The target is a CBS domain-containing protein from Eubacteriales, and the chain shown may be just one domain of it.

Target sequence: MKLKEIMTPSVVRIHPEETVDVAARMLTHYNIGALPVCDDQGRLVGMITDRDVVIRCVASGHLPEKTHVRDIMTGRVVCGSPEMDTGVAAHLMGREQVRRLPVVEQGRLCGMVSVGDLACIDETNYDAAEALGGICTNLLEK

The binder is a helical minibinder of 92 residues, with the starting sequence: SLEINKEFIALIEELKDFSEELAEAVRTGKYSKKLLRRAKRLLNDVKKLYDKVERAYEASGKSDEKLHEQIWDLEILSQLMEFIIEIIEKNQ

Backbone model:
Amino acid sequence: MKLKEIMTPSVVRIHPEETVDVAARMLTHYNIGALPVCDDQGRLVGMITDRDVVIRCVASGHLPEKTHVRDIMTGRVVCGSPEMDTGVAAHLMGREQVRRLPVVEQGRLCGMVSVGDLACIDETNYDAAEALGGICTNLLEK
Amino acid sequence: SLEINKEFIALIEELKDFSEELAEAVRTGKYSKKLLRRAKRLLNDVKKLYDKVERAYEASGKSDEKLHEQIWDLEILSQLMEFIIEIIEKNQ
């Protein structure tokens, strides 16, 4: 089973030019610890976490309403591909200790997978060779 | 740049060929030390190209969409290759 079959395609996201106080309100409102940061074209440019807000904005003496998300966000993100096997994704999420995995294609955020989404899948049935081959075939056709 | 795209395609072709070798190892249950060494070399190649593409993207003023796509592609491939190495090591 592939991530594109189970992912949530309508993902709450925030723009890099948005302010950190808006990010904080979204994290609270949706009861989540991290938001994908996407530009107007849907390109994934980072993630902003509640830890980023506390440590890199508030504790650093910056005003959240005057600080942009791009200035404190995490730029290097654990992510998946639509062609990635769900068992592989479950293993990666466990290894990296992440509860939400952004799904990216052609640099664009196309979905999100949670630990809950994967809990209903048989993780013992995964094929890493097929995942690698499928991703590579897709990239060569582009 | 055109040179980076040639390096990218060549690396993806090597990874695809490796995926076929890995599939055979899964089918036979035989995970050789040679397979592990190849996987580790390919991971290193992915990480090196990632750094090169990232530098080129920064030099473009973060405006080159193709380089941006390749950064994320290489990040995903790096994460997958790390997992594959873990599988191979567990089956030595």

The site combines a largely hydrophobic helical face (target Ala129, Leu132, Cys136, Leu139 and Leu140) with a patch of loops and strand (target Leu44, Val77, Cys79 and Val104), bordered by target Arg43, Arg76 and Arg95. Binder helix 1 lies against the helical face, while helix 3 spans both regions. All structures and effects on binding described here are computed, not measured. Each round applies swaps to binder residues of the best design so far and is judged against that design.

Round 1 pairs p.Lys16Tyr in helix 1 with p.Ile76Phe in helix 3. The lysine rests on target Cys136 and Thr137, the isoleucine on target Cys79, Gly80 and Ser81. The variant scores below the starting design. It cannot be placed reliably, so crowding by either ring remains a conjecture.

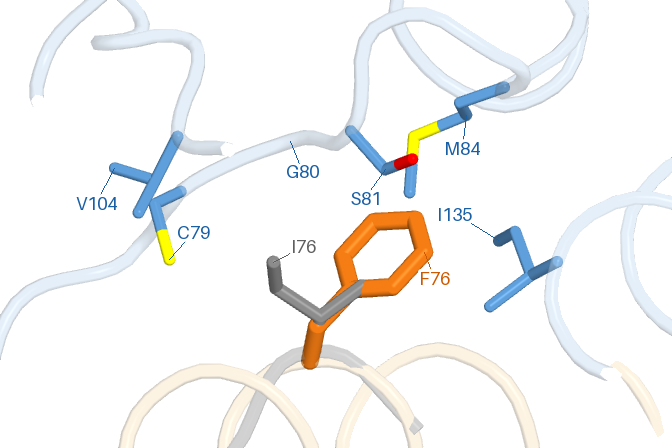
The p.Ile76Phe swap, overlaid on the earlier pose near target Cys79, Gly80 and Ser81, with the old side chain gray, the new one orange and target residues blue. Throughout, dashed lines are the polar contacts of just the one model drawn; the text counts only contacts that most of the models share.

Round 2 combines p.Tyr50Phe in helix 2, where the tyrosine contacts target Arg76, with p.Glu65Phe in helix 3, where the glutamate grazes target Gln41 and Arg43. The predicted effect is negative. The binder shifts, its Phe65 meeting target Arg25 and its His68 leaving target Arg43, Leu44 and Gly107, while its Phe50 finds no stable partner. Either swap could be responsible.

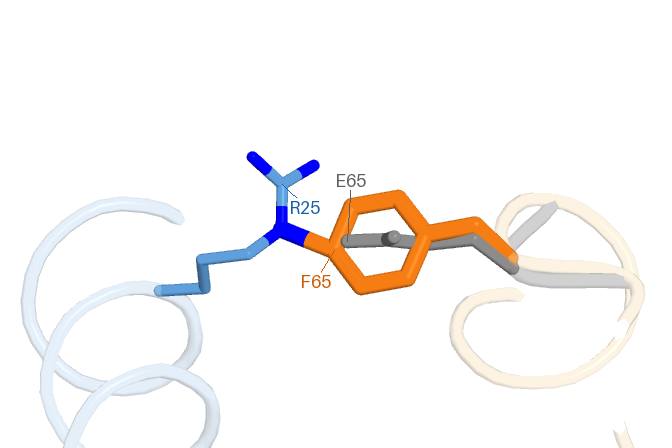
The p.Glu65Phe swap beside target Arg25, with the old binder overlaid on the new pose.

In round 3, p.Glu75Leu replaces a helix 3 glutamate that forms a salt bridge with target Arg76. The swap is computed to be favorable and is carried forward. The leucine only brushes target Val77, so the contacts do not explain the gain, although leucine's high helix propensity may contribute.

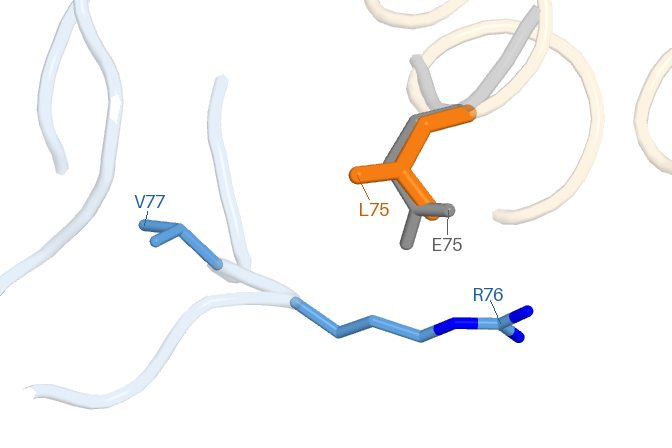
The p.Glu75Leu swap beside target Arg76 and Val77.

Round 4 alters helix 3 with p.Gln79Asn and p.Ile84Trp. The glutamine hydrogen-bonds to the backbone of target Cys79, and the isoleucine lies against target Leu132. This pair scores below the best design so far. The asparagine now touches target Leu92, and the tryptophan target Asn125, Ala128 and Ala129. The shorter amide probably cannot reach the backbone, though the bulky indole may also be costly.

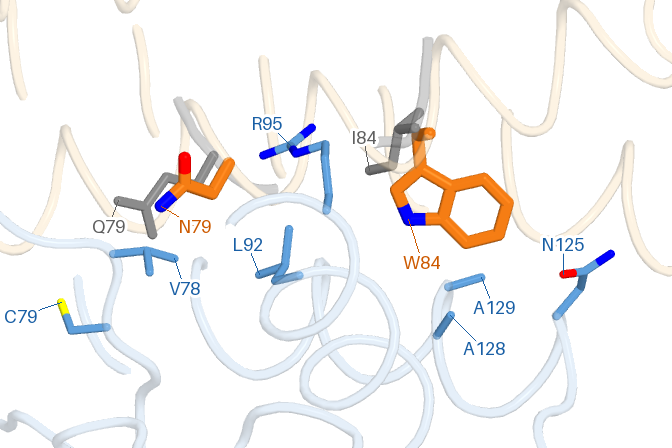
The p.Gln79Asn and p.Ile84Trp swaps among target Cys79, Leu92, Asn125, Ala128 and Ala129.

Round 5 introduces p.Val26Glu, at a helix 1 position without lasting target contact, and p.Glu65Asp, which shortens an acid paired with target Arg108. The predicted effect is positive, and both swaps are kept. Binder Asp65 bridges to target Arg43 as well as Arg108, while binder Glu26 hydrogen-bonds to the backbone of target Ala129 despite lying near the like charge of target Asp127. Either new polar contact could account for the gain.

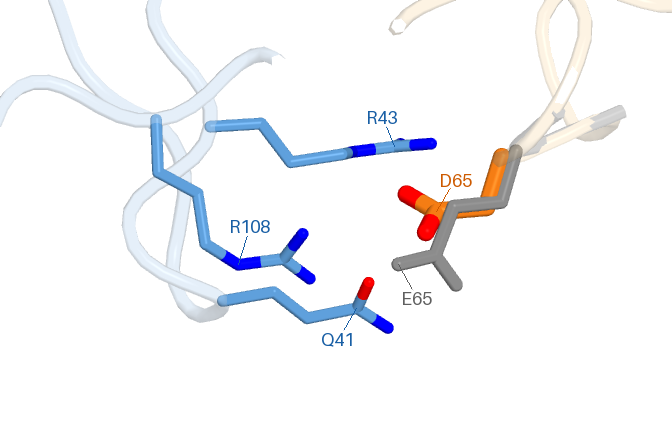
The p.Glu65Asp swap with target Gln41, Arg43 and Arg108.

Round 6 makes p.Leu80Trp and p.Glu86Lys in helix 3, where the leucine sits against target Ala131 and Leu132 and the glutamate pairs with target Arg95. The result is computed to be strongly unfavorable. No dependable pose emerges, but an oversized ring and a positive charge facing arginine are both plausible causes.

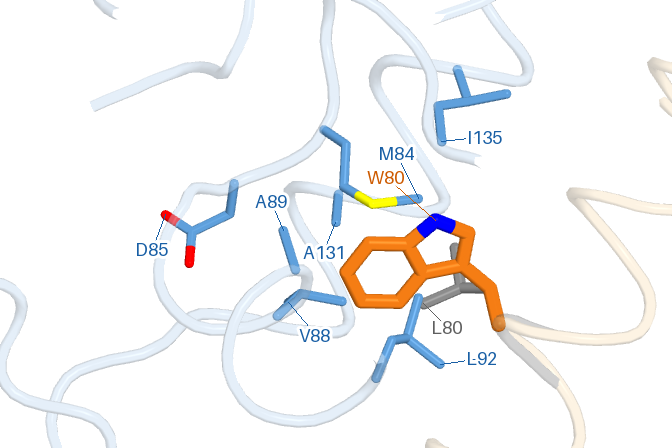
The p.Leu80Trp swap, overlaid on the earlier pose near target Met84, Val88, Leu92 and Ala131.

Round 7 tests p.Trp72Leu and p.Ile87Met, also in helix 3. The tryptophan hydrogen-bonds to the backbone of target Leu44 and covers target Leu44, Val77, Cys79, Val104 and Gly107; the isoleucine touches target Tyr126. The variant scores about level with the best design so far and is not adopted. The leucine retains only target Val104 and Gly107, but the methionine adds target Ala128 and binder Gln79 gains target Leu92, so gains may offset losses.

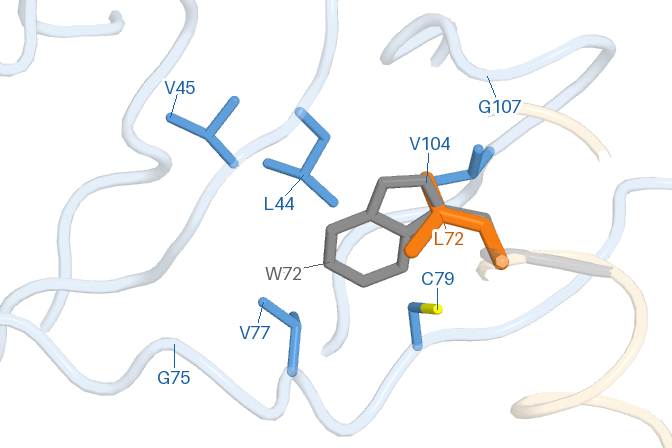
The p.Trp72Leu swap among target Leu44, Val77, Cys79, Val104 and Gly107.

In round 8, p.Trp72Gln alone replaces that tryptophan on the patch around target Leu44 and Val104. The predicted effect is negative. Glutamine scarcely reaches target Leu44 and Cys79, and binder Ile76 loses target Gly80 and Ser81, suggesting that a smaller, polar side chain covers this patch poorly.

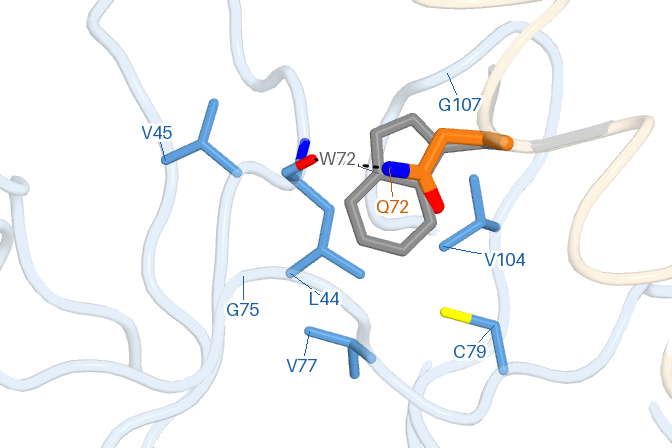
The p.Trp72Gln swap near target Leu44, Cys79 and Val104.

Round 9 applies p.Asp73Trp to a helix 3 aspartate that contacts target Leu139. It scores far below the best design so far. The indole adds target Ser81 and Ile135, but binder Ile76 loses target Gly80 and Ser81, and the helix 1 contacts rearrange. The added bulk seems to disturb neighboring packing.

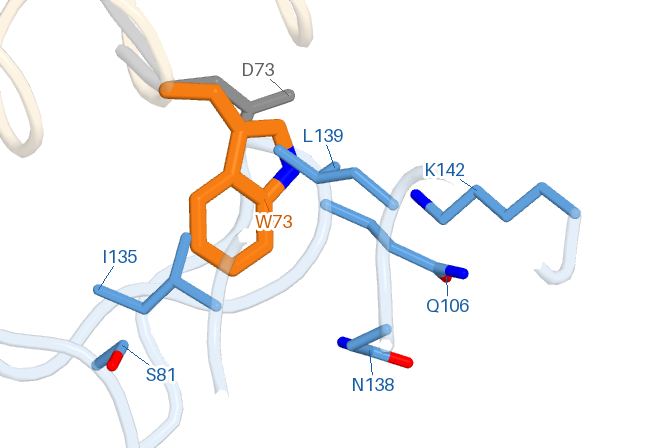
The p.Asp73Trp swap with target Ser81, Ile135 and Leu139.

Round 10 joins p.Glu26Asp with p.Leu77Glu. The glutamate bonds to the backbone of target Ala129, and the helix 3 leucine lightly touches target Leu132, Ile135, Cys136 and Leu139. The pair is computed to be favorable, and both swaps are retained. Binder Asp26 loses the hydrogen bond and stays near target Asp127, binder Glu77 keeps the same glancing contacts, and binder Ile71 replaces Tyr50 against target Arg76. These changes offer no clear explanation.

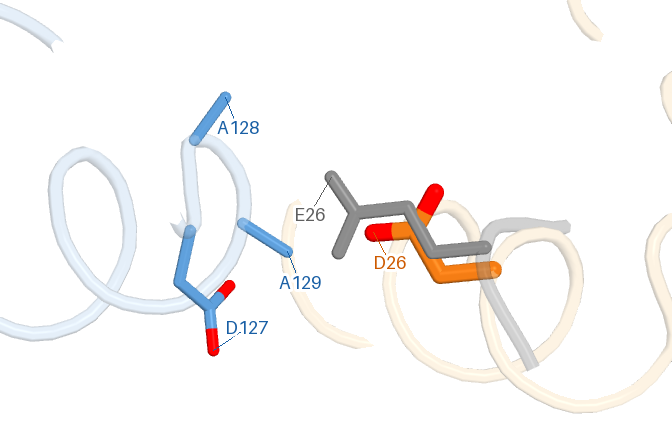
The p.Glu26Asp swap beside target Asp127, Ala128 and Ala129.

Round 11 brings p.Leu22Phe in helix 1, where the leucine rests on target Ala129, and p.Leu80Ile, where it touches target Met84 and Leu132. The predicted effect is strongly negative. With no trustworthy pose, the larger ring and the β-branched isoleucine both remain suspects.

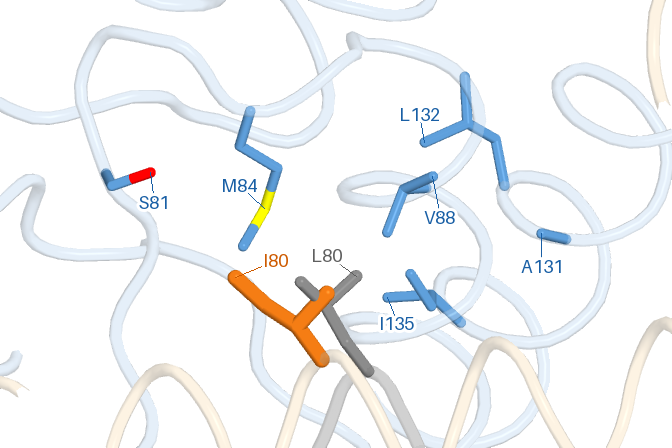
The p.Leu80Ile swap near target Met84, Val88 and Leu132.

Round 12 couples p.Leu22Phe, again opposite target Ala129, with p.Glu77Leu, which reverts the glutamate skirting the target's helical face. The variant scores below the best design so far. The phenylalanine reaches target Ala128 as well as Ala129, the leucine remains peripheral, and binder Tyr50 replaces Ile71 on target Arg76. This round cannot apportion the loss.

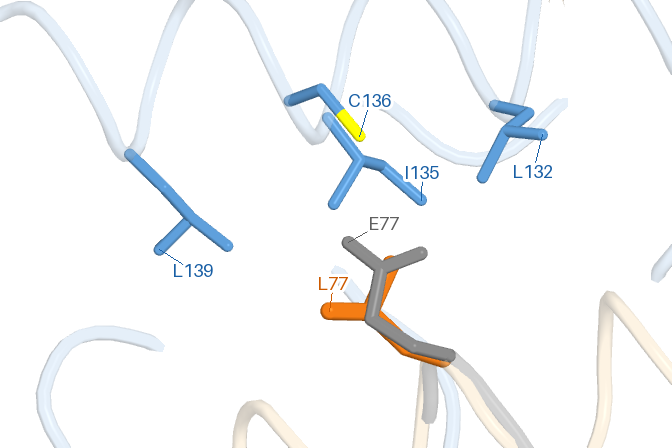
The p.Glu77Leu swap beside target Leu132, Ile135, Cys136 and Leu139.

Round 13 isolates p.Glu77Leu, where the glutamate grazes target Leu132, Ile135, Cys136 and Leu139. The swap is computed to be unfavorable. Leucine engages these residues no more closely, and binder Ile71 loses target Arg76. Glutamate therefore probably contributed in round 10, perhaps because this position is partly exposed to solvent.

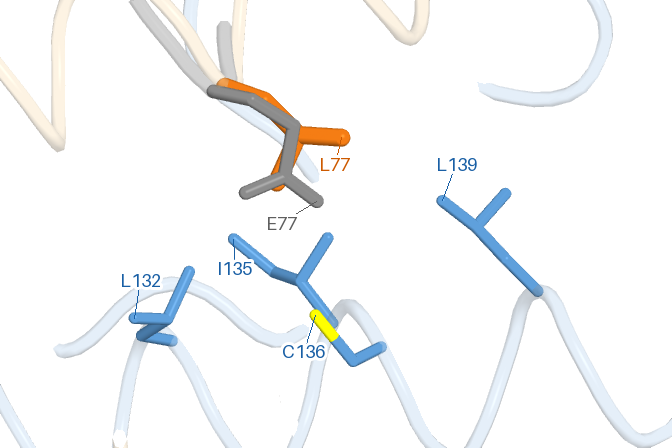
The single p.Glu77Leu swap facing target Leu132, Ile135, Cys136 and Leu139.

Round 14 repeats p.Glu77Leu at the edge of that face and adds p.Val53Ile, at a helix 2 position with no persistent target contact. The predicted effect is negative. Contacts are essentially unchanged, and the isoleucine apparently fails to compensate for the missing glutamate.

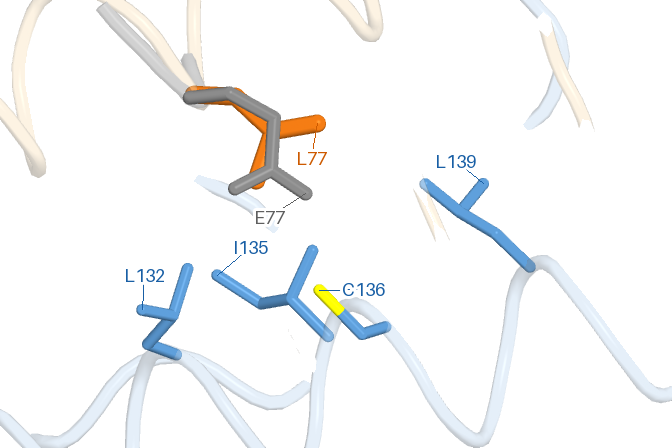
The p.Glu77Leu swap of round 14, with target Leu132, Ile135, Cys136 and Leu139.

In round 15, p.Leu22Phe alone replaces the leucine lying on target Ala129. It scores far below the best design so far. The ring still touches that alanine, but binder Asp65 loses target Arg108 and binder Ile71 loses target Arg76, as though the extra bulk displaces the binder. The milder loss in round 12 suggests that the effects are not simply additive.

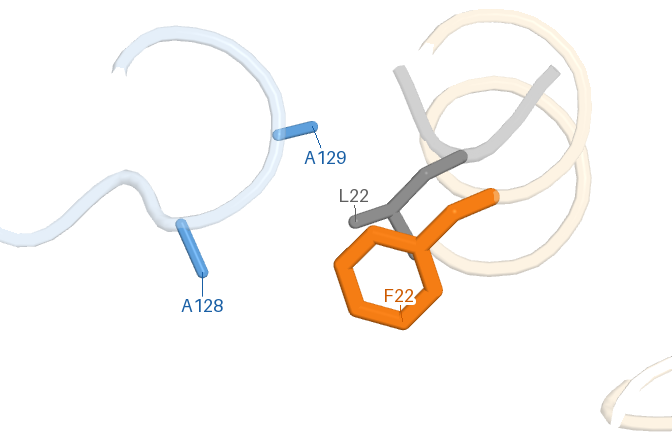
The p.Leu22Phe swap against target Ala128 and Ala129.

Round 16 combines p.Leu22Phe, at the same alanine contact, with p.Lys66Glu, at a helix 3 position lacking a regular target partner. The combination is computed to be highly unfavorable. The pose is uncertain, and the phenylalanine alone could explain the loss.

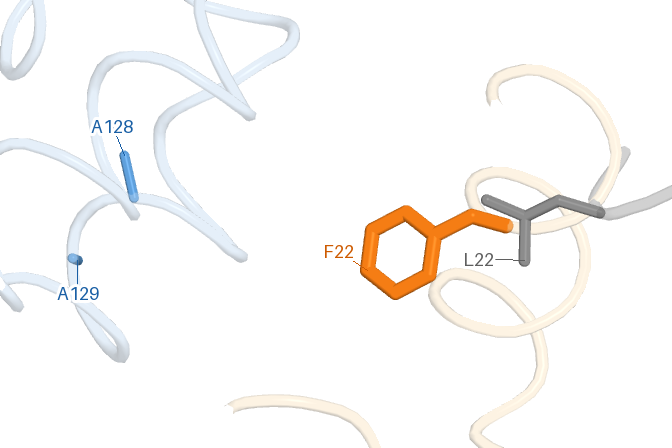
The p.Leu22Phe swap of round 16, near target Ala128 and Ala129.

Round 17 makes p.Ile76His, where the isoleucine lies against target Cys79 and Ser81. The predicted effect is sharply negative. Histidine keeps only the serine contact, binder His68 loses its hydrogen bond to target Leu44 and its contact with Gly107, and binder Asp65 parts from target Arg108. A polar ring seems a poor substitute for compact aliphatic packing here.

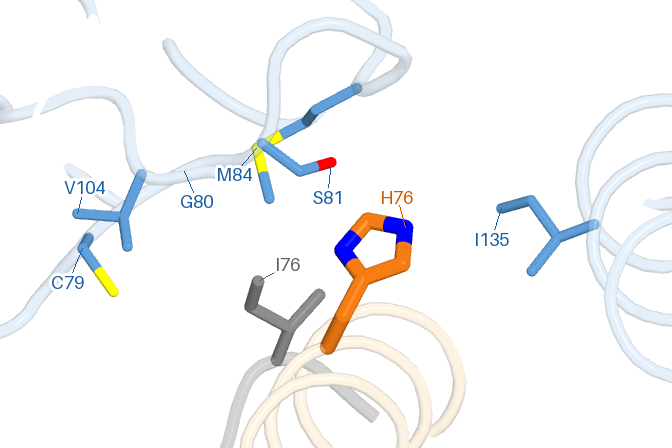
The p.Ile76His swap beside target Cys79, Gly80 and Ser81.

Round 18 pairs p.Glu13Leu in helix 1, where the glutamate contacts target Leu140, with p.Tyr57Gln in helix 2, where the tyrosine brushes target Arg43 and Arg76. The variant scores far below the best design so far. The leucine keeps target Leu140, the glutamine has no stable contact, and helix 3 loses links to target Leu44, Arg76 and Arg108. The tyrosine may brace that region, but neither swap is tested alone.

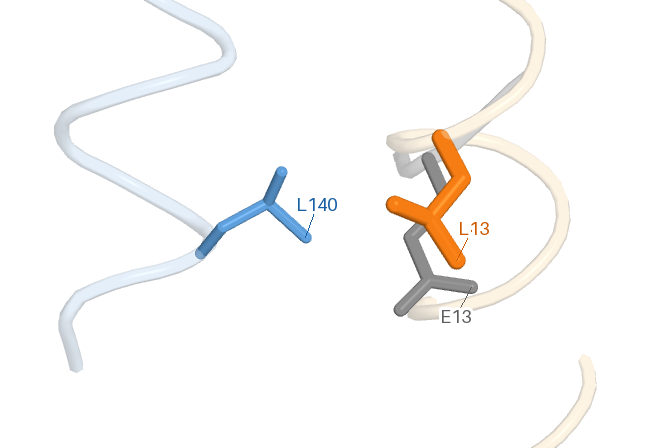
The p.Glu13Leu swap beside target Leu140.

Round 19 revisits p.Trp72Gln, now alongside binder Asp26 and Glu77, with the tryptophan still bonded to target Leu44 and covering the surrounding patch. The swap is computed to be strongly unfavorable. Glutamine touches only target Val104 and Gly107, while binder Ile76 loses target Ser81 and binder Ile87 loses target Tyr126. As in round 8, removing the large nonpolar surface appears to loosen helix 3.

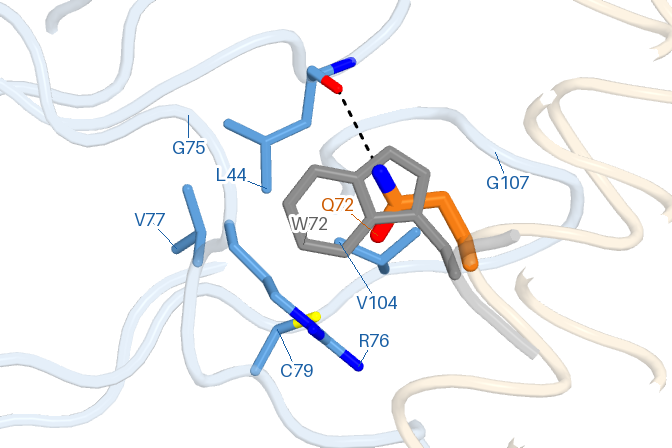
The p.Trp72Gln swap among target Leu44, Val77, Cys79, Val104 and Gly107.

The best design overall comes from round 10. It carries p.Val26Asp, p.Glu65Asp, p.Glu75Leu and p.Leu77Glu, scores far above the starting design, and has a confidently predicted interface.

Final sequence: SLEINKEFIALIEELKDFSEELAEADRTGKYSKKLLRRAKRLLNDVKKLYDKVERAYEASGKSDDKLHEQIWDLLIESQLMEFIIEIIEKNQ

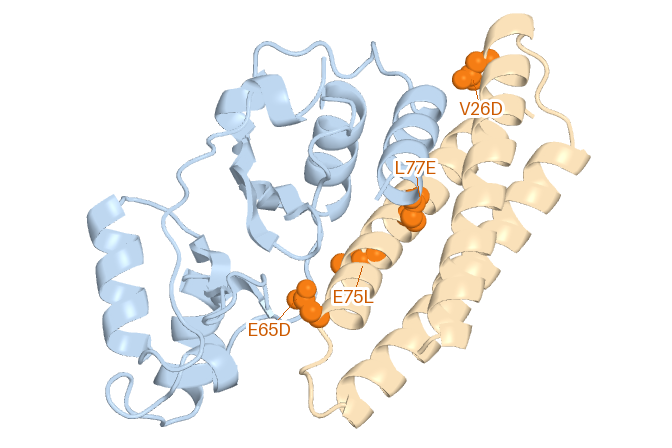
The final complex, with the target pale blue, the binder pale orange and the side chains that differ from the start as orange spheres.

The predictions favor a binder with closely fitted nonpolar side chains. In helix 1, binder Ile9, Ile12, Phe18 and Leu22 cover the target's helical face. In helix 3, binder Trp72 and Ile76 cover the patch around target Cys79, while binder Leu80, Phe83, Ile84 and Ile87 meet the surface around target Val88, Tyr126 and Leu132. Position 72 appears to need a hydrophobic residue, with leucine tolerated in the one pairing tried. Binder His68 and Gln79 supply hydrogen bonds to the target backbone.

Around this core, the favored design sets acids against arginines: binder Asp65 with target Arg43 and Arg108, binder Glu54 with target Arg76, and binder Glu82 and Glu86 with target Arg95. Neighboring chemistry is an imperfect guide, however, since leucine is preferred at binder position 75 beside an arginine, and glutamate at 77 beside hydrophobic residues. The predictions disfavor phenylalanine at binder position 22, glutamine at 72, tryptophan at 73 and histidine at 76, and, on the evidence of paired swaps only, changes to Gln79, Leu80, Ile84 or Glu86. Above all, they disfavor added bulk that disturbs contacts already in place.